Client: The target is a chitin-binding type-2 domain-containing protein from Sarcoptiformes. What are the two sequences, and what do the binding claims rest on?

Consultant: Every statement about structure or binding here comes from computation, not from laboratory measurement.
Target sequence: MARIYFTLTVVMVLTLVSTNMAQKSRVKRQSNAYRFASGVEFVVPEIRESFSCENRDYGYYADIDNNCQVFHVCVPPAQQFSFFCPNTTIFDQRLLVCQDESFATPCRDAERFYVINQNFGVTDPEKLITI
Starting binder sequence: SEEEAMELLQEMNEILAQNPSPEELKELAEILEAMKEAIKEKGPDENSPFVQIMKRLMKQFEEMFKARLAQQ

A model of the two together, with the target as the first chain:
Amino acid sequence: MARIYFTLTVVMVLTLVSTNMAQKSRVKRQSNAYRFASGVEFVVPEIRESFSCENRDYGYYADIDNNCQVFHVCVPPAQQFSFFCPNTTIFDQRLLVCQDESFATPCRDAERFYVINQNFGVTDPEKLITI
Amino acid sequence: SEEEAMELLQEMNEILAQNPSPEELKELAEILEAMKEAIKEKGPDENSPFVQIMKRLMKQFEEMFKARLAQQ
């Protein structure tokens, strides 16, 4: 019974997502920046809320001020969705994944790799940025 | 909407960080599969930056769910 109710709830949410694409929605910017549930302090003890998606293109952005334990997805013009890498992983901006810190691209270097986000939406393989 | 899809992924990310049970991981994986089908059903512009970002993020979560379940 509980599984049936959960499945119906998921279907209703997904139906609403599909329907909302057919309907206009009111835009509410940056309401999701740094929105984390209770208990996140066990992953990132003191979150610094210094990153902003304003004037940034689509893509993934490692949060250097939080030691890349947080990353953001930017959706222009300024929507920001914040995520954290679980356990002992950090966001590797070069590979765009959470990676074991011992193998990851150093967090201090992440900003130099933000340019890789320009590959999203690119269809011409000769225009792809390779690093 | 795109905002609602991203918000759902944020909620999944937060649940994953709270050490979910095997049953919860299976439910998250089912939700993720339903999201993938909804995106496919819309006949999406696979060249859209948003769609590419969403697919990569969902792939990353799928790998994390599988890795956690394999530890059982």

Client: Trial 1 makes one edit, Met6Phe, in the binder's first helix. Met6 lies against the target's Val73, Phe81 and Phe83. What does the edit do?

Consultant: Met6Phe is predicted to boost binding, so it is carried forward. Phe6 keeps the target's Val73 and Phe81, gives up Phe83 and gains Val75. A likely reason is that a flat aromatic ring suits this greasy patch.

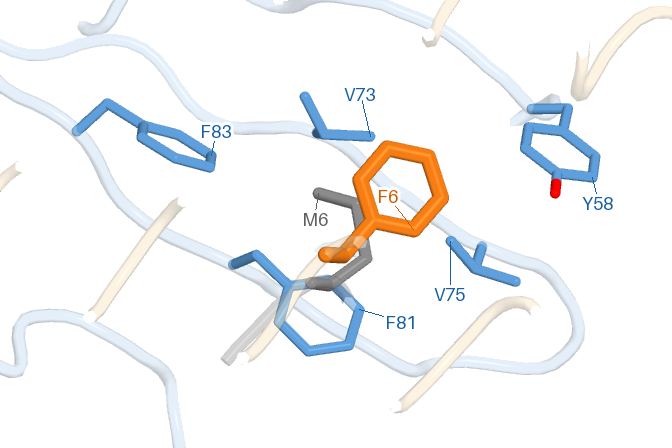
Met6Phe beside the target's Tyr58, Val73, Val75, Phe81 and Phe83, with the old side chain gray, the new one orange and the target blue. Each close-up shows one of several predicted models, with close polar atoms joined by dashes; some don't hold up in repeat predictions, and the text doesn't count them.

Client: Trial 2 combines Ile15Phe in helix 1 with Ile53Gln in helix 3. Ile15 touches the target's Phe6. Ile53 sits among the target's Tyr58, Tyr60 and Phe120, and its backbone hydrogen-bonds to Tyr60. How does the pair fare?

Consultant: Together, the edits are predicted to diminish binding sharply, and the best design so far stands. Phe15 finds no lasting target contact. Gln53 keeps its neighbours and even adds a hydrogen bond to the backbone of the target's Cys74, but the pose shifts. Perhaps a polar side chain pays too much to be buried among aromatic rings, though the pair leaves the blame unassigned.

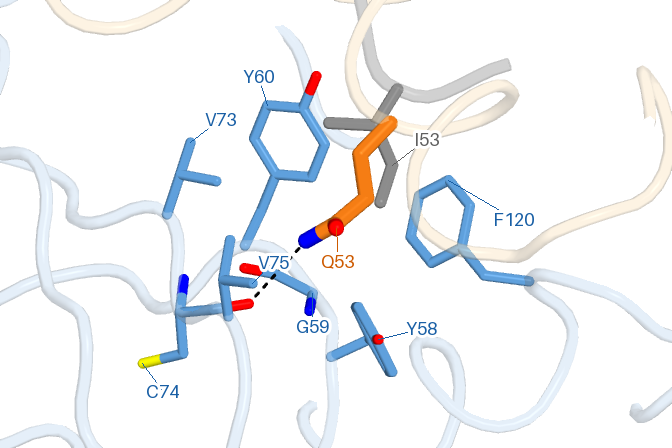
Ile53Gln near the target's Tyr58, Tyr60, Cys74 and Phe120.

Client: Trial 3 pairs Glu7Gln with Glu14Pro, both in helix 1. Glu7 hydrogen-bonds to the target's Asn32 and rests on Phe81. Glu14 forms a salt bridge with the target's Arg35 and touches Phe36 and Ala37. What follows?

Consultant: Binding is predicted to diminish, so neither edit is kept. Gln7 holds both of its partners, while Pro14 touches the target's Ala37 and Phe84 but has no charge to offer Arg35. Proline also fits poorly inside a helix, which makes it the likelier culprit, though the two edits are not separated.

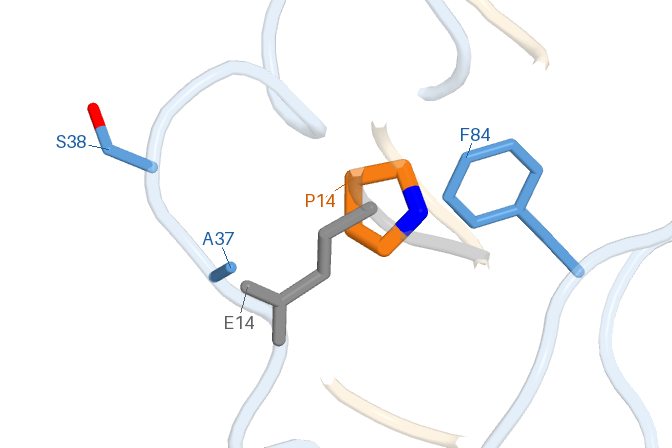
Glu14Pro near the target's Ala37, Ser38 and Phe84, with the old binder laid onto the new pose.

Client: Trial 4 joins Phe6Tyr and Glu11Asp, again in helix 1. Phe6 lies on the target's Val73, Val75 and Phe81, and Glu11 only grazes Arg35. Does the pair help?

Consultant: Predicted binding stays about level, and the best design so far is unchanged. Tyr6 adds a hydrogen bond to the target's Tyr58, and Asp11 forms a salt bridge with Arg29. The pose shifts, however, and other contacts are traded, including Glu7's hydrogen bond to the target's Asn32. Those losses may offset the gains.

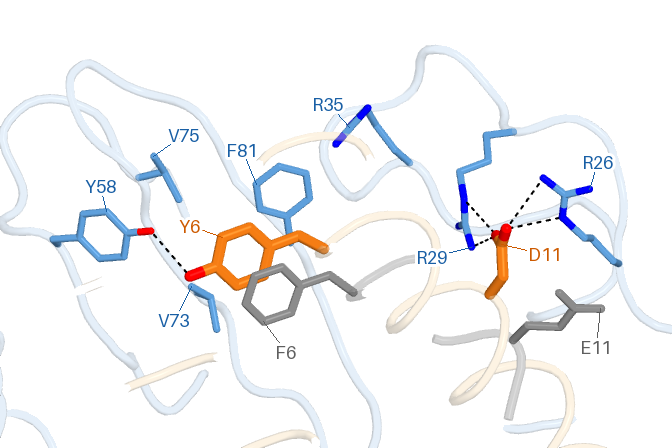
Phe6Tyr and Glu11Asp near the target's Arg29, Arg35, Tyr58, Val73, Val75 and Phe81.

Client: Trial 5 introduces two tyrosines: Glu27Tyr in helix 2 and Asn47Tyr in the loop before helix 3. Glu27 pairs with the target's Arg3 by charge and touches Phe6. Asn47 rests on the target's Thr123. What is the verdict?

Consultant: This pair is predicted to diminish binding, and it is dropped. Tyr47 still meets the target's Thr123, but Tyr27 has only a faint contact with Phe6. Losing the negative charge opposite the target's Arg3 is a plausible cause, although the edits are not tested apart here.

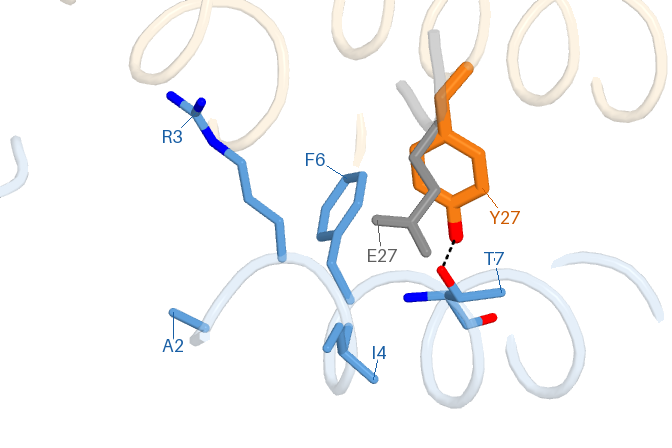
Glu27Tyr near the target's Arg3, Phe6 and Thr7.

Client: Trial 6 is a single edit, Glu7Leu. Glu7 hydrogen-bonds to the target's Asn32 and lies against Phe81. How much does that polar contact matter?

Consultant: Little, by this prediction: binding is expected to hold steady, and the edit is not carried forward. Leu7 loses the hydrogen bond but stays on the target's Phe81, and the pose shifts. A greasy side chain against that ring may make up for the missing polar contact.

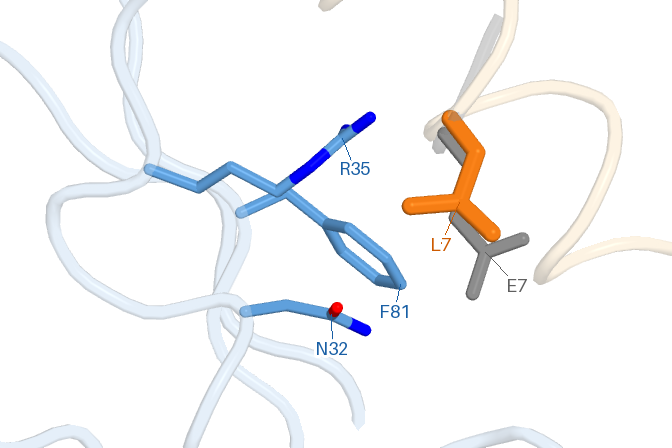
Glu7Leu near the target's Asn32, Arg35 and Phe81.

Client: Trial 7 places two glutamates, Gln10Glu in helix 1 and Ile31Glu in helix 2. Gln10 touches the target's Phe81 and Phe83 and hydrogen-bonds to the backbone of Ser82. Ile31 rests on the target's Phe6 and Val10. What happens?

Consultant: The pair is predicted to boost binding and becomes the best design so far. Glu10 keeps all of Gln10's contacts, while Glu31 keeps Phe6 and loses Val10. These contacts do not explain the gain. One possibility is that a negative charge at position 10 suits the nearby, positively charged Arg35 of the target, but the credit cannot be split.

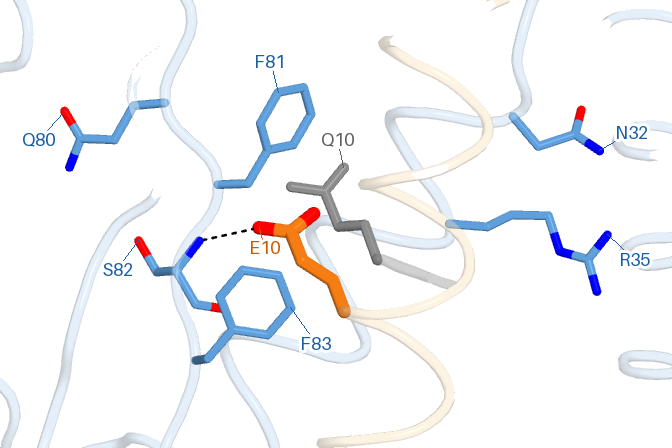
Gln10Glu near the target's Arg35, Phe81, Ser82 and Phe83.

Client: Trial 8 brings Glu14Gln and Ala17Gln, one turn apart in helix 1. In the current pose Glu14 only brushes the target's Phe36, and Ala17 only brushes Val43. Do the glutamines change that?

Consultant: They do, and the pair is predicted to boost binding, so both edits are carried forward. Gln14 hydrogen-bonds to the backbone of the target's Arg35 and settles on Phe36, while Gln17 reaches Phe84. Longer reach at 17 and an uncharged polar group at 14 may both contribute; neither is tested alone.

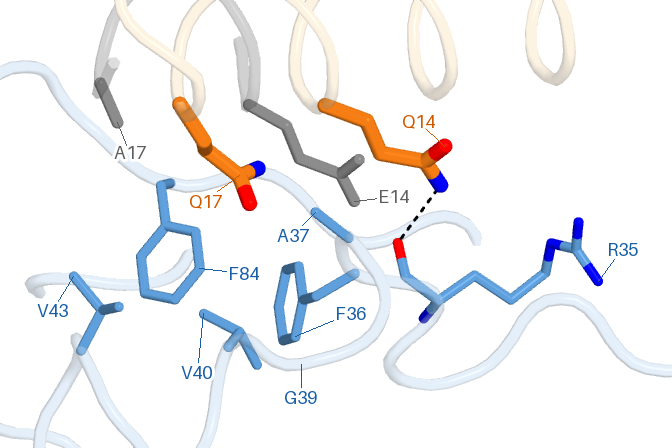
Glu14Gln and Ala17Gln near the target's Arg35, Phe36, Val43 and Phe84.

Client: Trial 9 adds two arginines to helix 1, Glu11Arg and Gln18Arg. Glu11 has no lasting target contact, and Gln18 touches the target's Ala37. Is positive charge welcome here?

Consultant: It makes no clear difference to predicted binding, and the best design so far stays put. Arg11 finds no steady partner. Arg18 loses Ala37 and ends up close to the target's Arg3, a pairing of like charges that offers no obvious benefit.

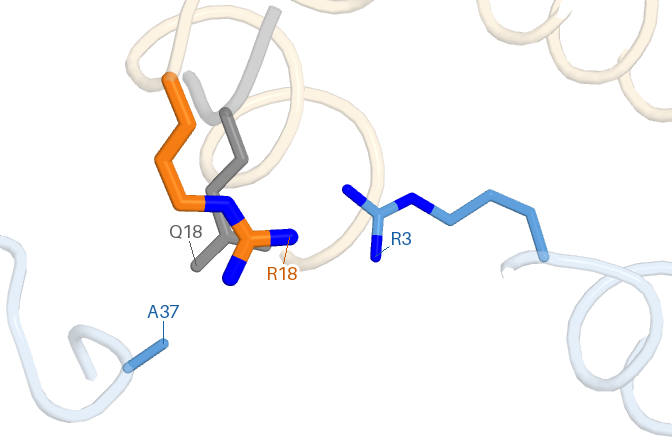
Gln18Arg near the target's Arg3 and Ala37.

Client: Trial 10 tests Phe6Tyr with Leu9Asp in helix 1. Phe6 nestles among the target's Tyr58, Val73, Val75 and Phe81, and Leu9 lies against Phe83. What is the result?

Consultant: Binding is predicted to diminish sharply, and the edits are discarded. The model no longer places the binder with confidence, so there are no new contacts worth reading. Phe6Tyr is roughly neutral in trial 4 beside a different partner, so suspicion falls on Leu9Asp, which puts a charge where a greasy side chain met the target's Phe83.

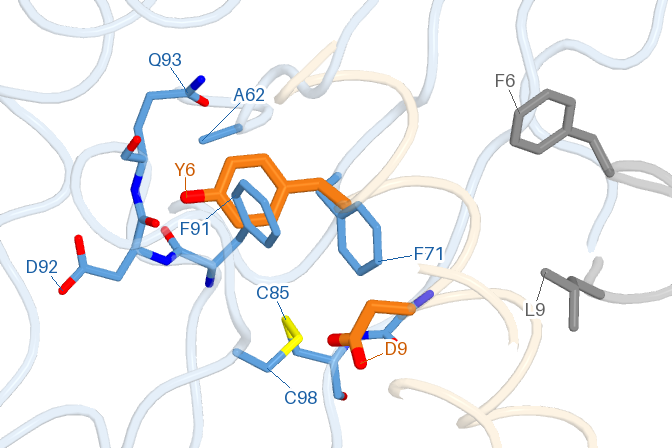
Phe6Tyr and Leu9Asp, with the variant laid onto the earlier design's pose, near the target's Phe71, Phe84 and Phe91.

Client: Trial 11 swaps two side chains, with Glu10Gln and Gln14Glu. Glu10 has a salt bridge with the target's Arg35, contacts with Phe81 and Phe83, and a hydrogen bond to Ser82's backbone. Gln14 hydrogen-bonds to Arg35's backbone and touches Phe36. Does the order matter?

Consultant: Apparently not much: predicted binding is about the same, and the swap is not adopted. Glu14 takes over the salt bridge with the target's Arg35, while Gln10 hydrogen-bonds to Asn32 and to the backbone of Asn32 and Ser82. One negative charge still faces Arg35, which may be why little changes.

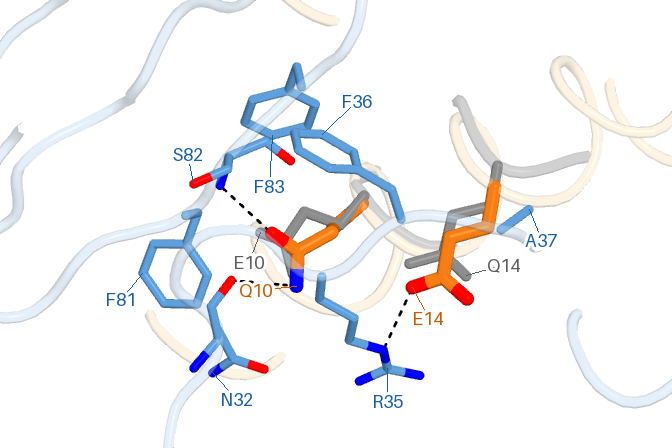
Glu10Gln and Gln14Glu near the target's Asn32, Arg35, Phe36, Ser82 and Phe83.

Client: Trial 12 pairs Glu4Met at the start of helix 1 with Phe61Val in helix 3. Glu4 skims the target's Arg26, and Phe61 lies on Phe83. What is the effect?

Consultant: No real change in binding is predicted, so the best design so far remains. Neither Met4 nor Val61 holds a steady target contact, and the pose shifts. Valine is probably too small to replace the phenylalanine's contact, yet that loss carries no visible cost in this pair.

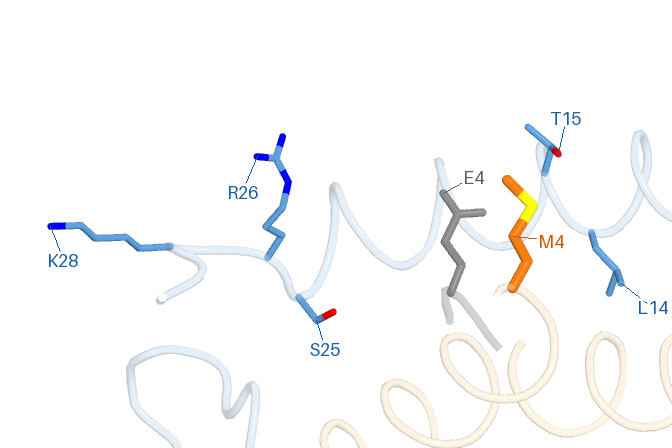
Glu4Met near the target's Leu14, Arg26 and Lys28.

Client: Trial 13 makes two asparagines, Glu31Asn in helix 2 and Ile53Asn in helix 3. Glu31 lightly meets the target's Thr7. Ile53 sits among Tyr58, Tyr60 and Phe120, with its backbone bonded to Tyr60. How does this go?

Consultant: The pair is predicted to diminish binding by a large margin, and it is set aside. Asn31 has no steady contact, while Asn53 keeps every listed partner, so the contacts do not account for the drop. As with glutamine in trial 2, a polar side chain among the target's aromatic rings is the likely problem, though again not in isolation.

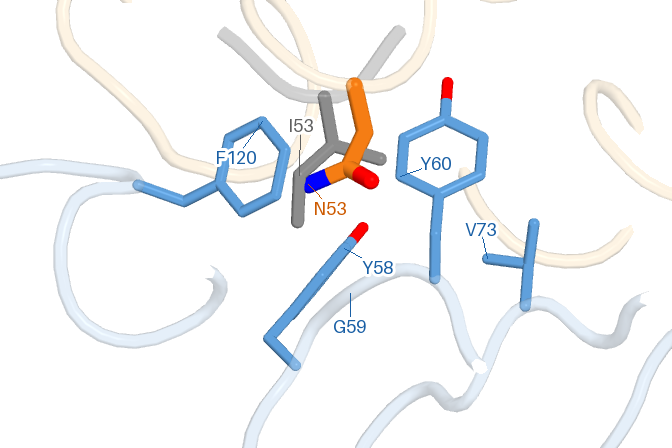
Ile53Asn near the target's Tyr58, Tyr60 and Phe120.

Client: Trial 14 reverses a charge with Lys42Glu in helix 2. Lys42 rests on the target's Val17. Does binding depend on it?

Consultant: Hardly, since predicted binding comes out about even and the edit is not carried forward. Glu42 loses the target's Val17 and gains nothing steady. Val17 has no charge to pair with, which may be why the reversal matters so little.

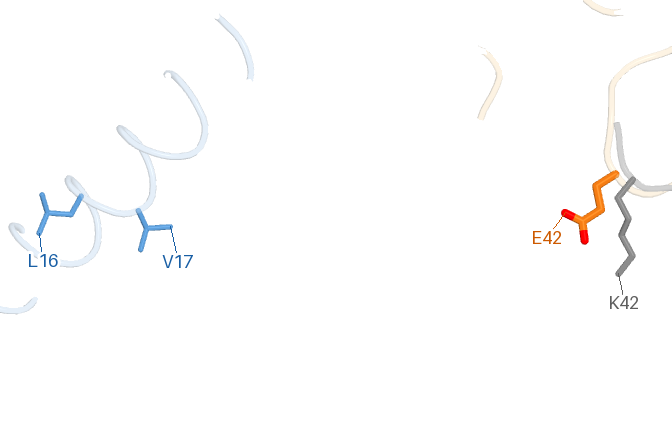
Lys42Glu near the target's Leu16 and Val17.

Client: Trial 15 returns to position 14 with Gln14Met. Gln14 hydrogen-bonds to the backbone of the target's Arg35 and touches Phe36. Can a greasy side chain do the job?

Consultant: About as well, according to the prediction, so there is no gain to carry forward. Met14 gives up the hydrogen bond but lies across the target's Arg35, Phe36 and Ala37. The wider nonpolar contact may compensate.

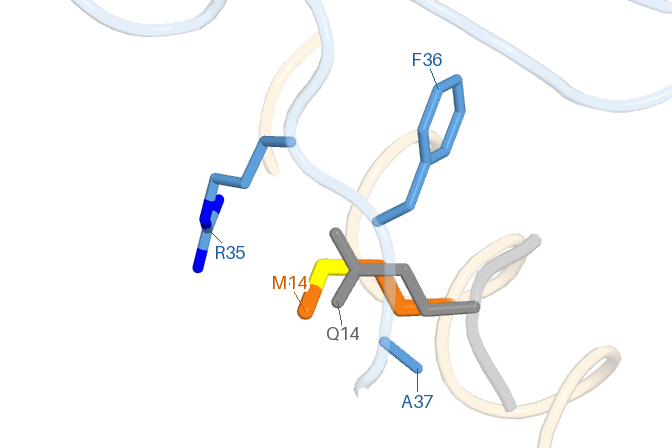
Gln14Met near the target's Arg35, Phe36 and Ala37.

Client: Trial 16 trims a side chain in helix 2, Leu28Val. Leu28 has no steady contact with the target. Is the edit harmless?

Consultant: No, it is predicted to diminish binding, and Leu28 stays. Val28 has no steady target contact either, but Gln14 loses its hydrogen bond to the backbone of the target's Arg35. Why a distant trim should do this is unclear; the smaller side chain may slightly loosen the binder's own packing.

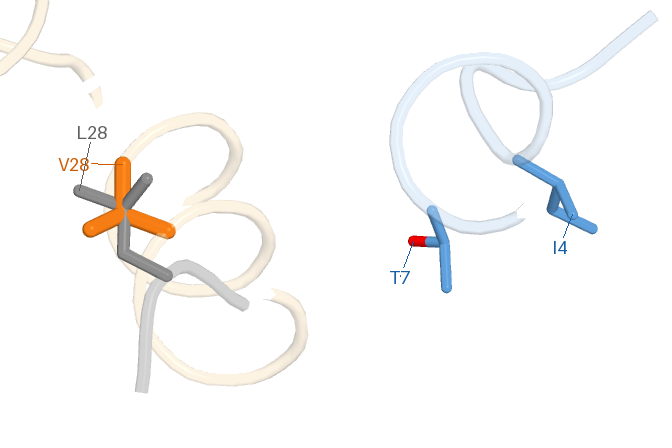
Leu28Val near the target's Ile4 and Thr7.

Client: Trial 17 combines Glu11Arg in helix 1 with Gln60Lys in helix 3. Glu11 has no lasting contact. Gln60 touches the target's Val97 and hydrogen-bonds to the backbone of Cys98. What comes of it?

Consultant: A large drop in binding is predicted, and both edits are rejected. Arg11 touches the target's Tyr5 and Phe6. Lys60 meets Phe71 and Cys98 but loses the hydrogen bond, and Glu10's salt bridge with the target's Arg35 disappears too. Because Glu11Arg is about neutral in trial 9 with another partner, Gln60Lys is the stronger suspect, not a proven one.

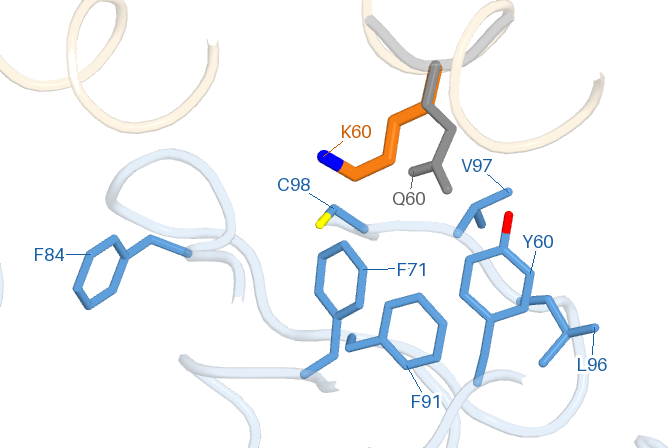
Gln60Lys near the target's Phe71, Val97 and Cys98.

Client: Trial 18 revisits helix 2 with Glu27Arg. In the present pose Glu27 has no steady target contact. Does reversing its charge matter?

Consultant: Predicted binding is essentially unchanged, and the edit is not adopted. Arg27 finds no steady contact either, which fits the flat result.

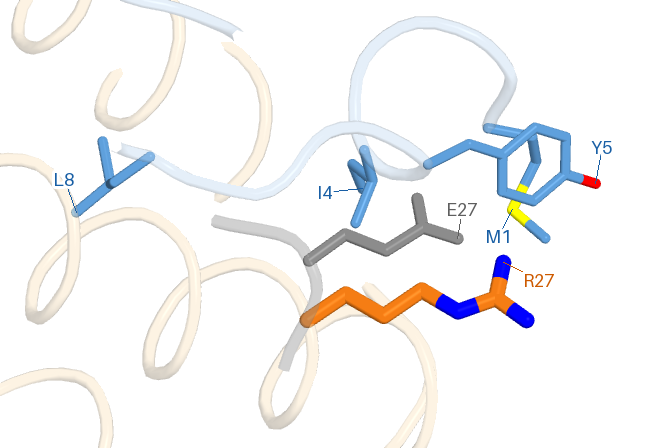
Glu27Arg near the target's Met1, Ile4 and Tyr5.

Client: That is the last trial. Which design is the best overall?

Consultant: The one from trial 8, which carries Met6Phe, Gln10Glu, Glu14Gln, Ala17Gln and Ile31Glu. Its binding is predicted to be far stronger than the starting design's.
Final binder sequence: SEEEAFELLEEMNQILQQNPSPEELKELAEELEAMKEAIKEKGPDENSPFVQIMKRLMKQFEEMFKARLAQQ

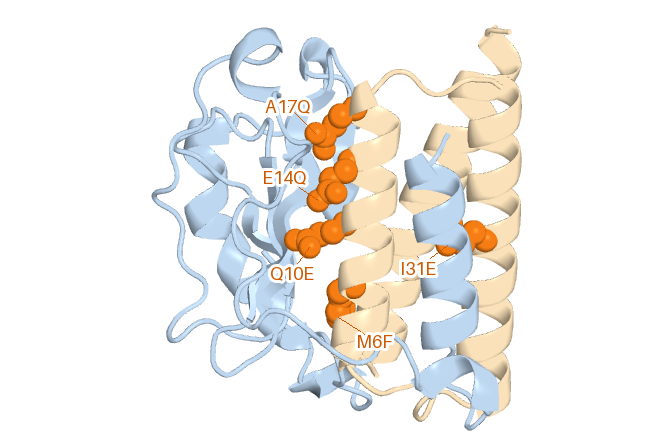
The whole final complex, with the target pale blue, the binder pale orange and the side chains that differ from the start shown as orange spheres.

Client: What does this target want from a binder?

Consultant: The predictions favor two helices carrying most of the interface. In helix 1, position 6 wants an aromatic side chain against the target's Val73, Val75 and Phe81; phenylalanine beats methionine, and tyrosine shows no advantage. Position 9 looks best greasy, against Phe83. A negative charge at 10 or 14 suits the target's Arg35, and position 14 also accepts glutamine or methionine, while proline there is a poor bet. Position 7 tolerates leucine as well as glutamate. Glutamine at 17 reaches Phe84, though its benefit is not separated from that of Gln14.

In helix 3, position 53 should stay greasy among the target's Tyr58, Tyr60 and Phe120, since both trials with a polar replacement fall sharply, each alongside another edit. Gln60 is worth keeping for its hydrogen bond to Cys98's backbone. Pro49, Gln52, Arg56, Leu57 and Met64 also line the modelled interface, but no edit tests them.

In helix 2, Leu28 is worth keeping even without touching the target, whereas positions 27 and 42 tolerate a reversed charge. Above all, the predictions advise against placing polar or charged side chains where greasy ones meet the target's aromatic rings, and against assuming that a preserved contact means preserved binding.